The target is a DUF7683 domain-containing protein from Streptomyces, or possibly one domain of it.

Target sequence: MRIVVARYEKDADSPDSVTDLSTVDVNAVSAMLGVPAAELTDVYPLEKPHRSELQRLTGVGLDLDHYEYFLEVLAD

Starting antibody Fv, with heavy and light chains each numbered sequentially: VH: QVQLVQSGAEVKKPGSSVKVSCKASGGSFRLYAISWVRQAPGQGLEWMGGILLFFDILNYAQKFQGRVTITADESTSTAYMELSSLRSEDTAVYYCARALRFLSADFDIWGQGTMVTVSS VL: DIQMTQSPSTLSASVGDRVTITCRASRDINMFLAWYQQKPGKAPKLLIYLADDLHSGVPSRFSGSGSGTEFTLTISSLQPDDFATYYCQQNAIGSPPTFGGGTKVEIK

Every structure and binding effect described here is a computational prediction, not a measurement.

The first variant is heavy p.Arg101Thr + light p.Asp53Ser. Heavy Arg101 in CDR-H3 forms a salt bridge with target Glu47, and light Asp53 in CDR-L2 forms one with target Lys48. Under these replacements, predicted binding is far worse. No reliable pose emerges, so the starting sequence remains the working design. Removing both charge pairs together may be too costly, though their shares cannot be separated.

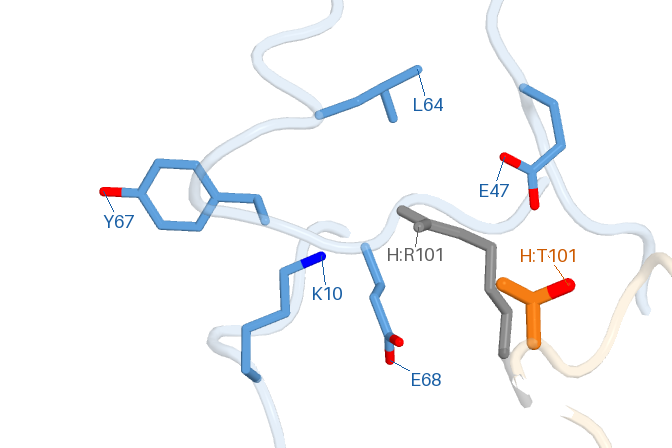
Heavy p.Arg101Thr overlaid on the earlier pose, with the old side chain gray, the new one orange, and target residues including Glu47 and Glu68 blue. The close-ups each come from a single predicted structure, whose polar contacts are dashed; the discussion ignores those that don't recur across predictions.

Next comes heavy p.Leu31Ile + heavy p.Phe102Arg + light p.Asp53Tyr. Heavy Leu31 in CDR-H1 touches target Asp11 and Asp13, heavy Phe102 in CDR-H3 rests on target Phe70, and light Asp53 pairs with target Lys48. The binder bearing these is predicted to hold the target better and becomes the working design. Heavy Arg102 lies against target Tyr8 and Phe70, forms a salt bridge with Glu68, and hydrogen-bonds to the backbone of Glu9 and Ala12. Its long stem and charged tip plausibly suit this aromatic and acidic site. Heavy Ile31 keeps only target Asp11, while light Tyr53 hydrogen-bonds to target Lys48.

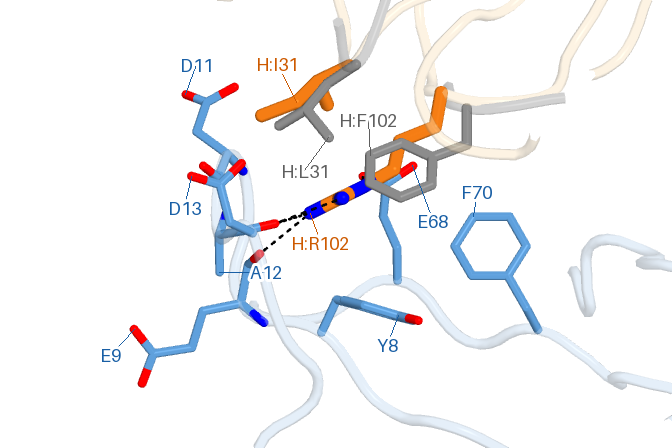
Heavy p.Phe102Arg + heavy p.Leu31Ile, with target Tyr8, Asp11, Glu68 and Phe70.

Heavy p.Arg101Asn + light p.Met31Glu alters the partner of target Glu47 and a CDR-L1 residue touching target Pro49. Against the working design, predicted binding is about a tie, and neither is kept. Heavy Asn101 only grazes target Lys10, Glu47 and Glu68, while light Glu31 still meets Pro49. The Glu47 salt bridge thus seems dispensable in this combination.

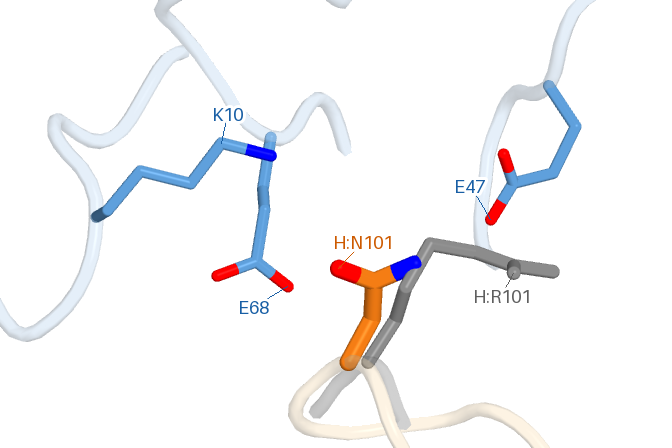
Heavy p.Arg101Asn, with target Lys10, Glu47 and Glu68.

In heavy p.Phe55Ile + light p.Leu50Phe + light p.Tyr53Gln, the outgoing CDR-H2 phenylalanine covers target Tyr8, Val43 and Phe70. In CDR-L2, the leucine brushes target Glu47 and the tyrosine bonds to Lys48. Were the binder to adopt these, the predicted result would be a large loss of binding. The model finds no dependable pose. Isoleucine may cover the hydrophobic patch less well than a ring, but the light replacements could also be responsible.

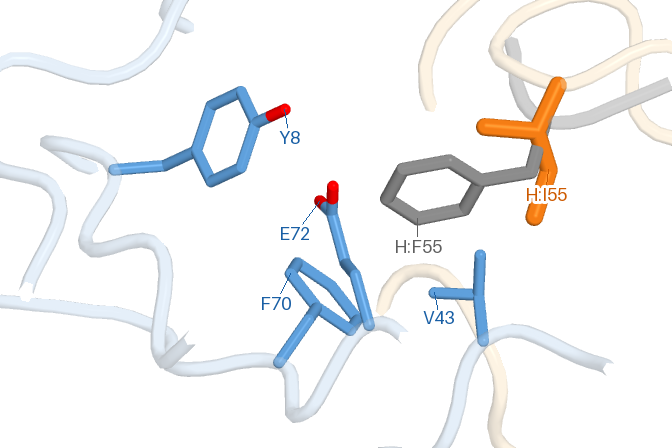
Heavy p.Phe55Ile, with target Tyr8, Val43, Phe70 and Glu72.

Heavy p.Ser28Gly + heavy p.Arg102His + light p.Gly94Leu replaces the arginine paired with target Glu68, along with CDR-H1 and CDR-L3 residues that skim target Asp11 and Val35, respectively. Under this set, computed binding is much weaker, and the pose is uncertain. Histidine is shorter than arginine and mostly neutral, so it may fail to link Glu68 with the neighboring target loop.

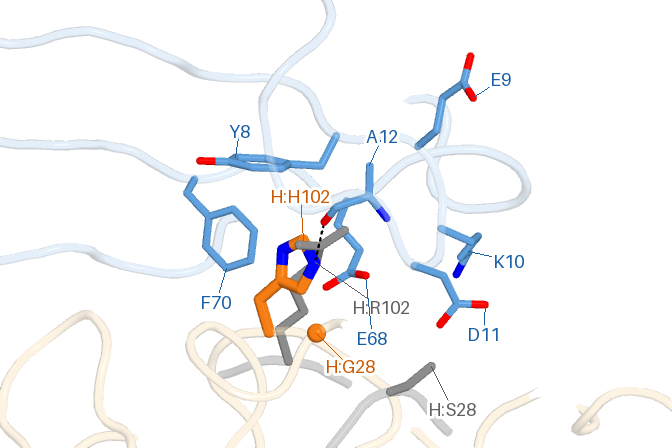
Heavy p.Arg102His + heavy p.Ser28Gly, with target Tyr8, Asp11, Glu68 and Phe70.

Heavy p.Ala105Ser + heavy p.Asp108Gly changes CDR-H3 residues that have no lasting target contact. The binder bearing them is expected to stick less well than the working design. Neither new residue engages the target, and heavy Phe55 loses target Tyr8. An indirect effect on loop shape is possible, but the contacts offer little explanation.

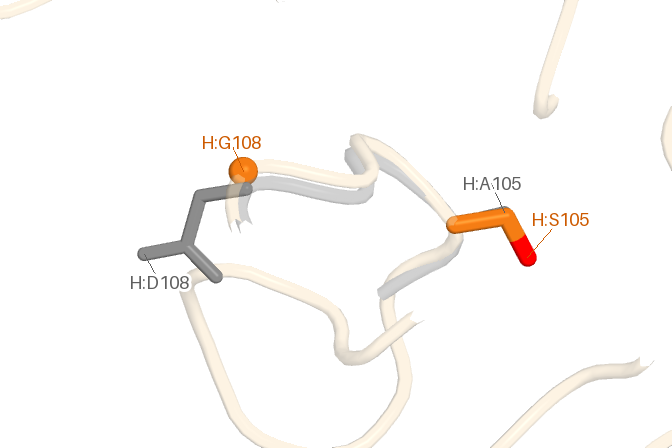
Heavy p.Ala105Ser + heavy p.Asp108Gly, with no target residue near enough to draw.

Heavy p.Arg101Leu + light p.Phe32Tyr + light p.Leu50Pro surrounds target Glu47. The arginine pairs with it, the leucine grazes it, and the CDR-L1 phenylalanine spans it along with target Pro49 and His50. In predicted binding, the advantage goes to the working design by a wide margin. The variant has no trustworthy pose. Since heavy position 101 has tolerated asparagine, lost charge alone is an unconvincing cause; the added hydroxyl or backbone-restricting proline may matter.

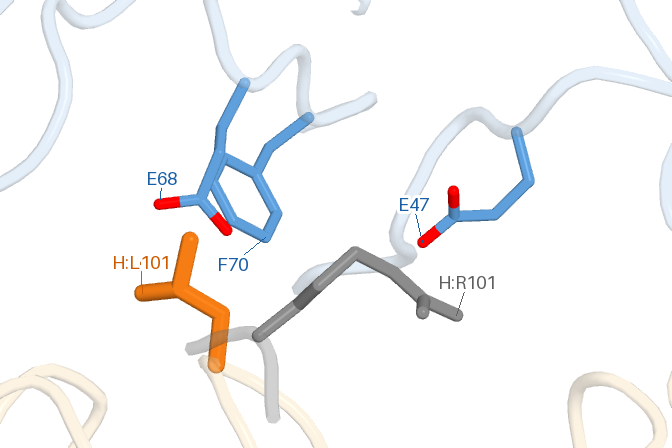
Heavy p.Arg101Leu overlaid on the earlier pose, with target Glu47, Glu68 and Phe70.

Heavy p.Ser28Met + heavy p.Tyr32Arg + heavy p.Arg102Glu replaces a serine near target Asp11, a CDR-H1 tyrosine hydrogen-bonded to it, and the partner of target Glu68. Were these adopted, predicted binding would fall sharply. No convincing complex is modelled. Glutamate facing Glu68 would turn attraction into repulsion, a likely contributor.

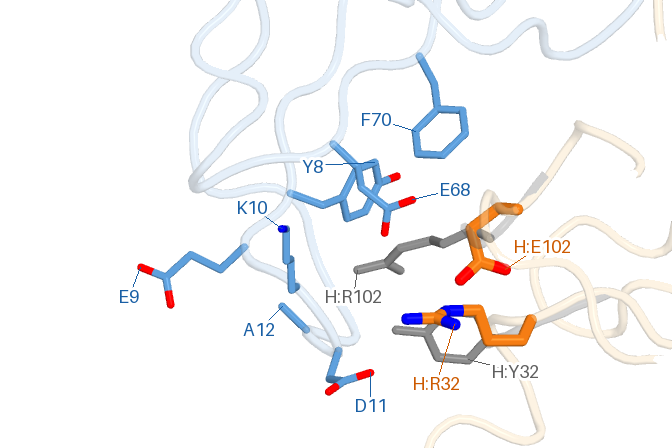
Heavy p.Arg102Glu + heavy p.Tyr32Arg overlaid on the earlier pose, with target Asp11, Glu68 and Phe70.

In heavy p.Ile31Leu + heavy p.Phe54Ile, the outgoing isoleucine touches target Asp11, and the CDR-H2 phenylalanine touches target Tyr8 and Asp13. Under this pair, predicted binding is better, and both enter the working design. The restored heavy Leu31 spreads across target Asp11, Ala12 and Asp13, while heavy Ile54 keeps only Asp13. Light Ile93 also gains target Val35 and His50. Leucine, branching farther from the backbone, may fit this target loop better, though the two replacements are not separated.

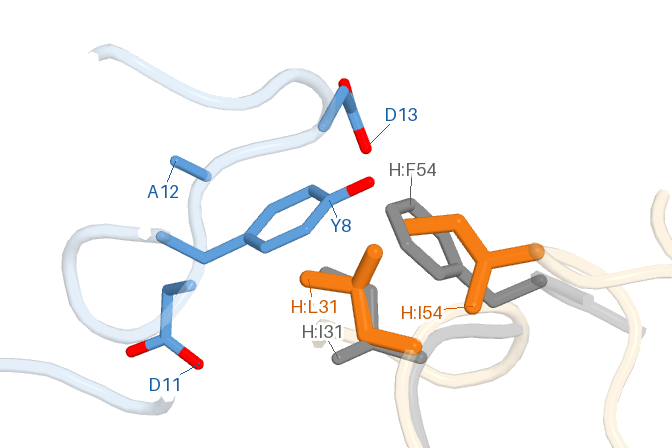
Heavy p.Ile31Leu + heavy p.Phe54Ile, with target Tyr8, Asp11, Ala12 and Asp13.

Heavy p.Leu53Pro + heavy p.Asp108Gly + light p.Tyr53Asp changes CDR-H2 and CDR-H3 residues without steady contacts, plus the tyrosine leaning on target Lys48. The binder bearing these is predicted to stick better, so all are carried forward. Light Asp53 regains its salt bridge to Lys48, which light Met31 and Leu50 now also touch. Charge pairing is a plausible benefit, as the new heavy residues stay off the target. Heavy Gly108 has now appeared in both a loss and a gain, leaving its own effect unclear.

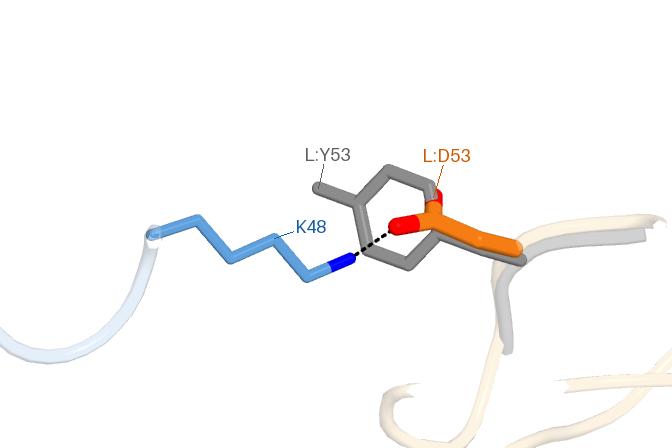
Light p.Tyr53Asp, with target Lys48.

Heavy p.Ser104Val + heavy p.Asp106Gln alters two CDR-H3 residues that make no persistent target contact. Compared with the working design, the variant has the advantage in predicted binding and takes its place. Heavy Val104 settles against target Pro45 and Glu47, while heavy Gln106 remains unengaged. Nearby, heavy Arg101 gains a hydrogen bond to the target Tyr67 backbone, and heavy Leu103 regains target Tyr44. Valine probably adds useful nonpolar surface, and shedding a negative charge may also help near this acidic face.

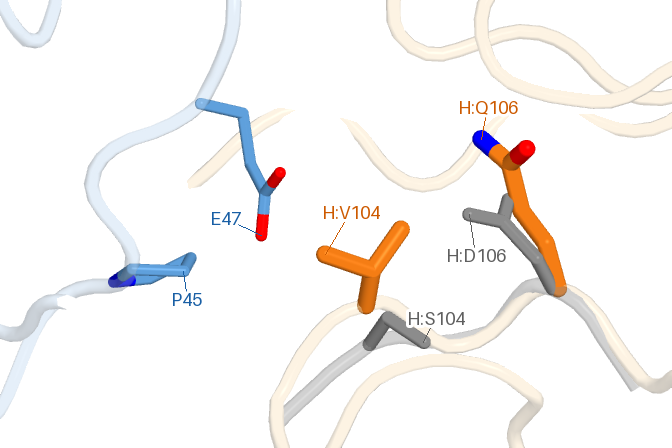
Heavy p.Ser104Val + heavy p.Asp106Gln, with target Pro45 and Glu47.

Heavy p.Leu31Arg + light p.Leu50Tyr replaces the leucine along target Asp11 to Asp13 and the one whose backbone hydrogen-bonds to target Lys48. Were the binder to take these on, a loss of binding would be expected. Heavy Arg31 forms a salt bridge with target Asp13, and light Tyr50 hydrogen-bonds to target Glu47. However, heavy Ser28 and Tyr32 lose their hydrogen bonds to target Asp11, so the new polar contacts may come at the expense of existing ones.

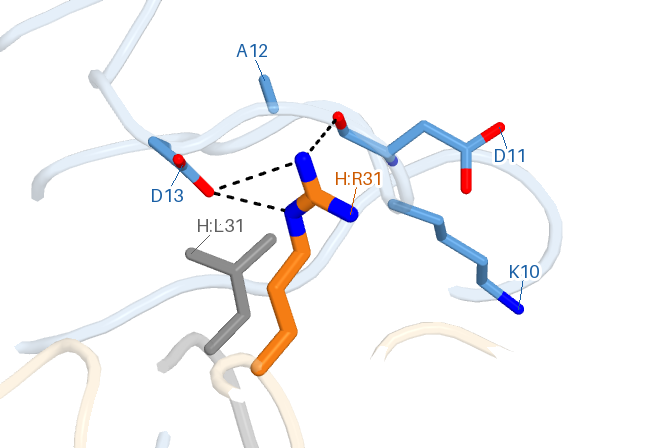
Heavy p.Leu31Arg, with target Lys10, Asp11, Ala12 and Asp13.

In heavy p.Tyr32Glu + light p.Met31Phe + light p.Phe32Leu, the outgoing tyrosine bonds to target Asp11, and the light pair covers target Glu47 through His50. Under these replacements, modelled binding is far poorer, with no credible pose. An acid beside Asp11 and a reshaped surface against Pro49 are both possible causes.

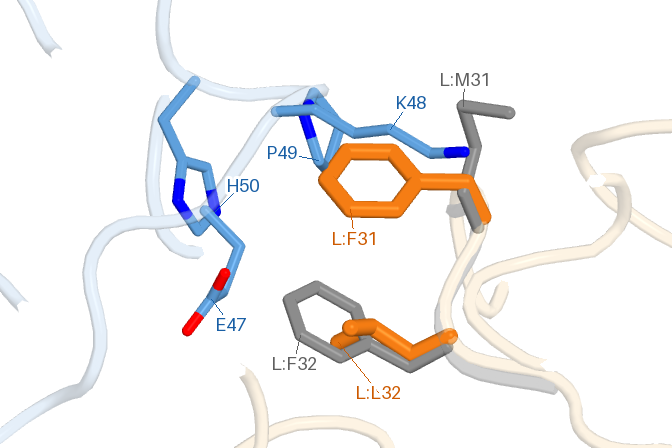
Light p.Met31Phe + light p.Phe32Leu overlaid on the earlier pose, with target Glu47, Lys48, Pro49 and His50.

Heavy p.Leu31His + heavy p.Arg102Tyr changes the leucine on the target Asp11 loop and the arginine paired with target Glu68. The binder bearing both is predicted to hold less well than the working design. Heavy His31 hydrogen-bonds to that loop, and heavy Tyr102 preserves much of arginine's contact but cannot form the salt bridge. Heavy Leu103 also loses target Tyr44 and Phe70. Extra hydrogen bonds apparently do not repay the lost charge pairing and packing.

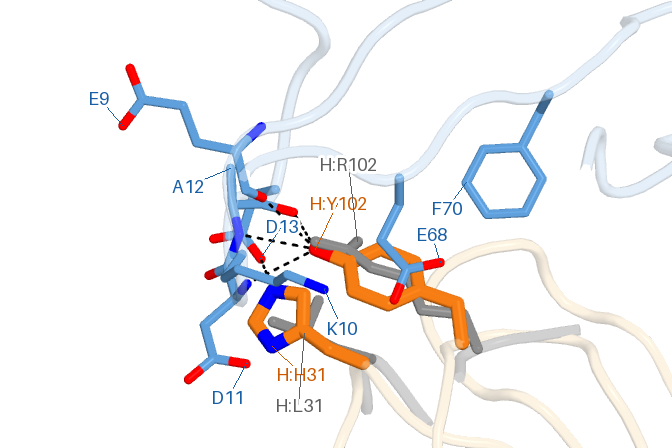
Heavy p.Arg102Tyr + heavy p.Leu31His, with target Asp11, Asp13, Glu68 and Phe70.

In heavy p.Ile54Phe + heavy p.Leu103Ser + heavy p.Val104Pro, the outgoing isoleucine touches target Asp13, the CDR-H3 leucine covers Val43, Tyr44, Pro45 and Phe70, and the valine meets Pro45 and Glu47. Predicted binding favors the working design. Heavy Phe54 recovers target Tyr8, but heavy Ser103 retains only Pro45, and heavy Pro104 has no steady contact. Uncovering the hydrophobic patch is a likely cost.

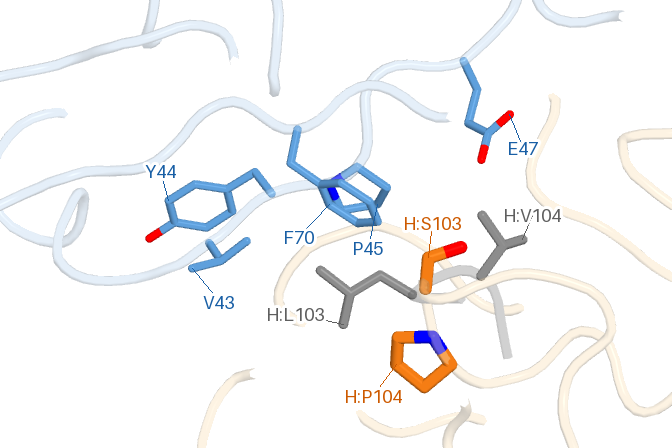
Heavy p.Leu103Ser + heavy p.Val104Pro, with target Val43, Tyr44, Pro45, Glu47 and Phe70.

Heavy p.Leu31Val + light p.Leu50Asn revisits the leucines at the target Asp11 loop and Lys48. Were these adopted, the computed result would be a large loss of binding. Heavy Val31 misses target Ala12, light Asn50 disengages, and heavy Ser28 loses its bond to target Asp11. The fit may loosen on both sides, although these modest changes do not fully explain so steep a drop.

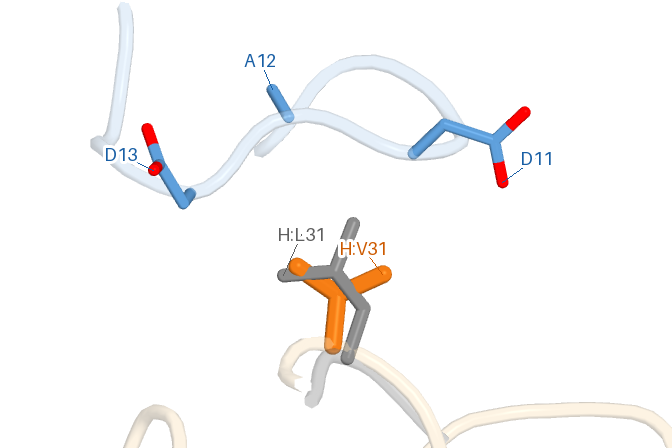
Heavy p.Leu31Val, with target Asp11, Ala12 and Asp13.

Heavy p.Leu31Arg + heavy p.Arg102Glu + light p.Asp52Gln replaces the leucine on the target Asp11 loop, the partner of Glu68, and a CDR-L2 aspartate paired with Lys48. Under this combination, predicted binding is far worse. Heavy Arg31 takes over the salt bridge to target Glu68, but heavy Glu102 sits close to that same acid, and light Gln52 loses Lys48. Relocating the arginine seemingly cannot offset the repulsion and the missing light-chain bridge.

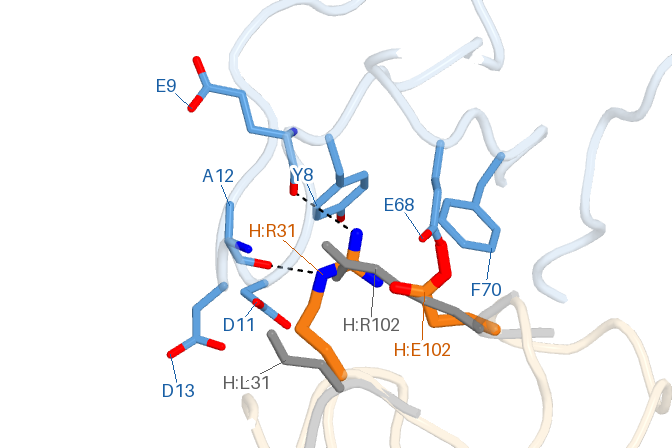
Heavy p.Arg102Glu + heavy p.Leu31Arg, with target Tyr8, Asp11, Glu68 and Phe70.

In heavy p.Ile54Thr + heavy p.Leu103Phe + light p.Asn30Gln, the outgoing isoleucine touches target Asp13, the leucine covers the patch around Val43, and the CDR-L1 asparagine meets Pro49. The binder bearing these is expected to stick less well than the working design. Light Gln30 adds hydrogen bonds to target His50 and the Met32 backbone. Yet heavy Thr54 disengages, heavy Phe103 misses target Tyr44, and heavy Phe55 loses target Tyr8, suggesting that poorer packing outweighs the new bonds.

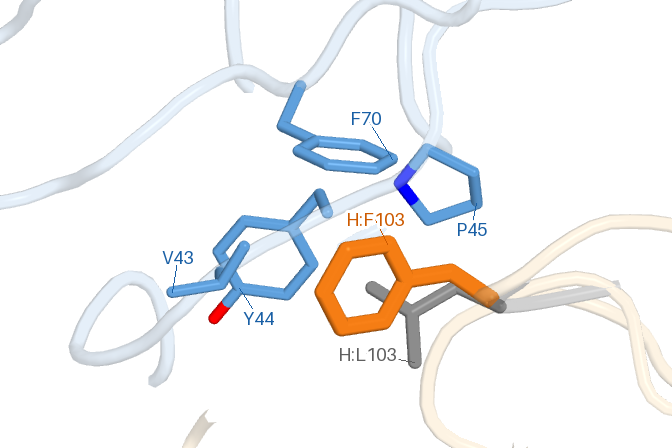
Heavy p.Leu103Phe, with target Val43, Tyr44, Pro45 and Phe70.

The best design overall carries p.Leu53Pro + p.Phe54Ile + p.Phe102Arg + p.Ser104Val + p.Asp106Gln + p.Asp108Gly, all on the heavy chain. It is predicted to bind far better than the start, with a confidently modelled interface.

Final sequence: VH: QVQLVQSGAEVKKPGSSVKVSCKASGGSFRLYAISWVRQAPGQGLEWMGGILPIFDILNYAQKFQGRVTITADESTSTAYMELSSLRSEDTAVYYCARALRRLVAQFGIWGQGTMVTVSS VL: DIQMTQSPSTLSASVGDRVTITCRASRDINMFLAWYQQKPGKAPKLLIYLADDLHSGVPSRFSGSGSGTEFTLTISSLQPDDFATYYCQQNAIGSPPTFGGGTKVEIK

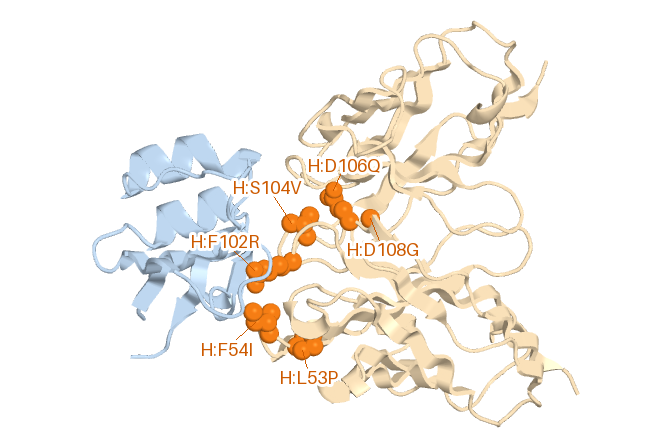
The whole final complex, with the target pale blue, the binder pale orange, and side chains that differ from the start as orange spheres.

The predictions favor a binder that matches this target's charges while covering its hydrophobic patch, though no replacement was tested alone. Heavy position 102 is best served by arginine, which reaches past target Tyr8 and Phe70 to Glu68 and the loop backbone. Heavy Phe55, Leu103 and Val104 supply nonpolar cover across target Tyr8, Val43 to Pro45, and Phe70. At the target Asp11 loop, the favored arrangement is heavy Leu31 and Ile54 for shape, Ser28 and Tyr32 for hydrogen bonds, and Arg30 opposite target Asp13. On the light chain, it is aspartates at 52 and 53 for target Lys48, Leu50 beside them, Phe32 against target Pro49 and His50, and Ile93 against Val35, Tyr44 and Pro45. Heavy Arg101 complements target Glu47 but appears more negotiable.

The predictions argue against acids facing target Glu68 or Asp11, small polar residues over the hydrophobic patch, and new hydrogen bonds gained at the cost of established packing.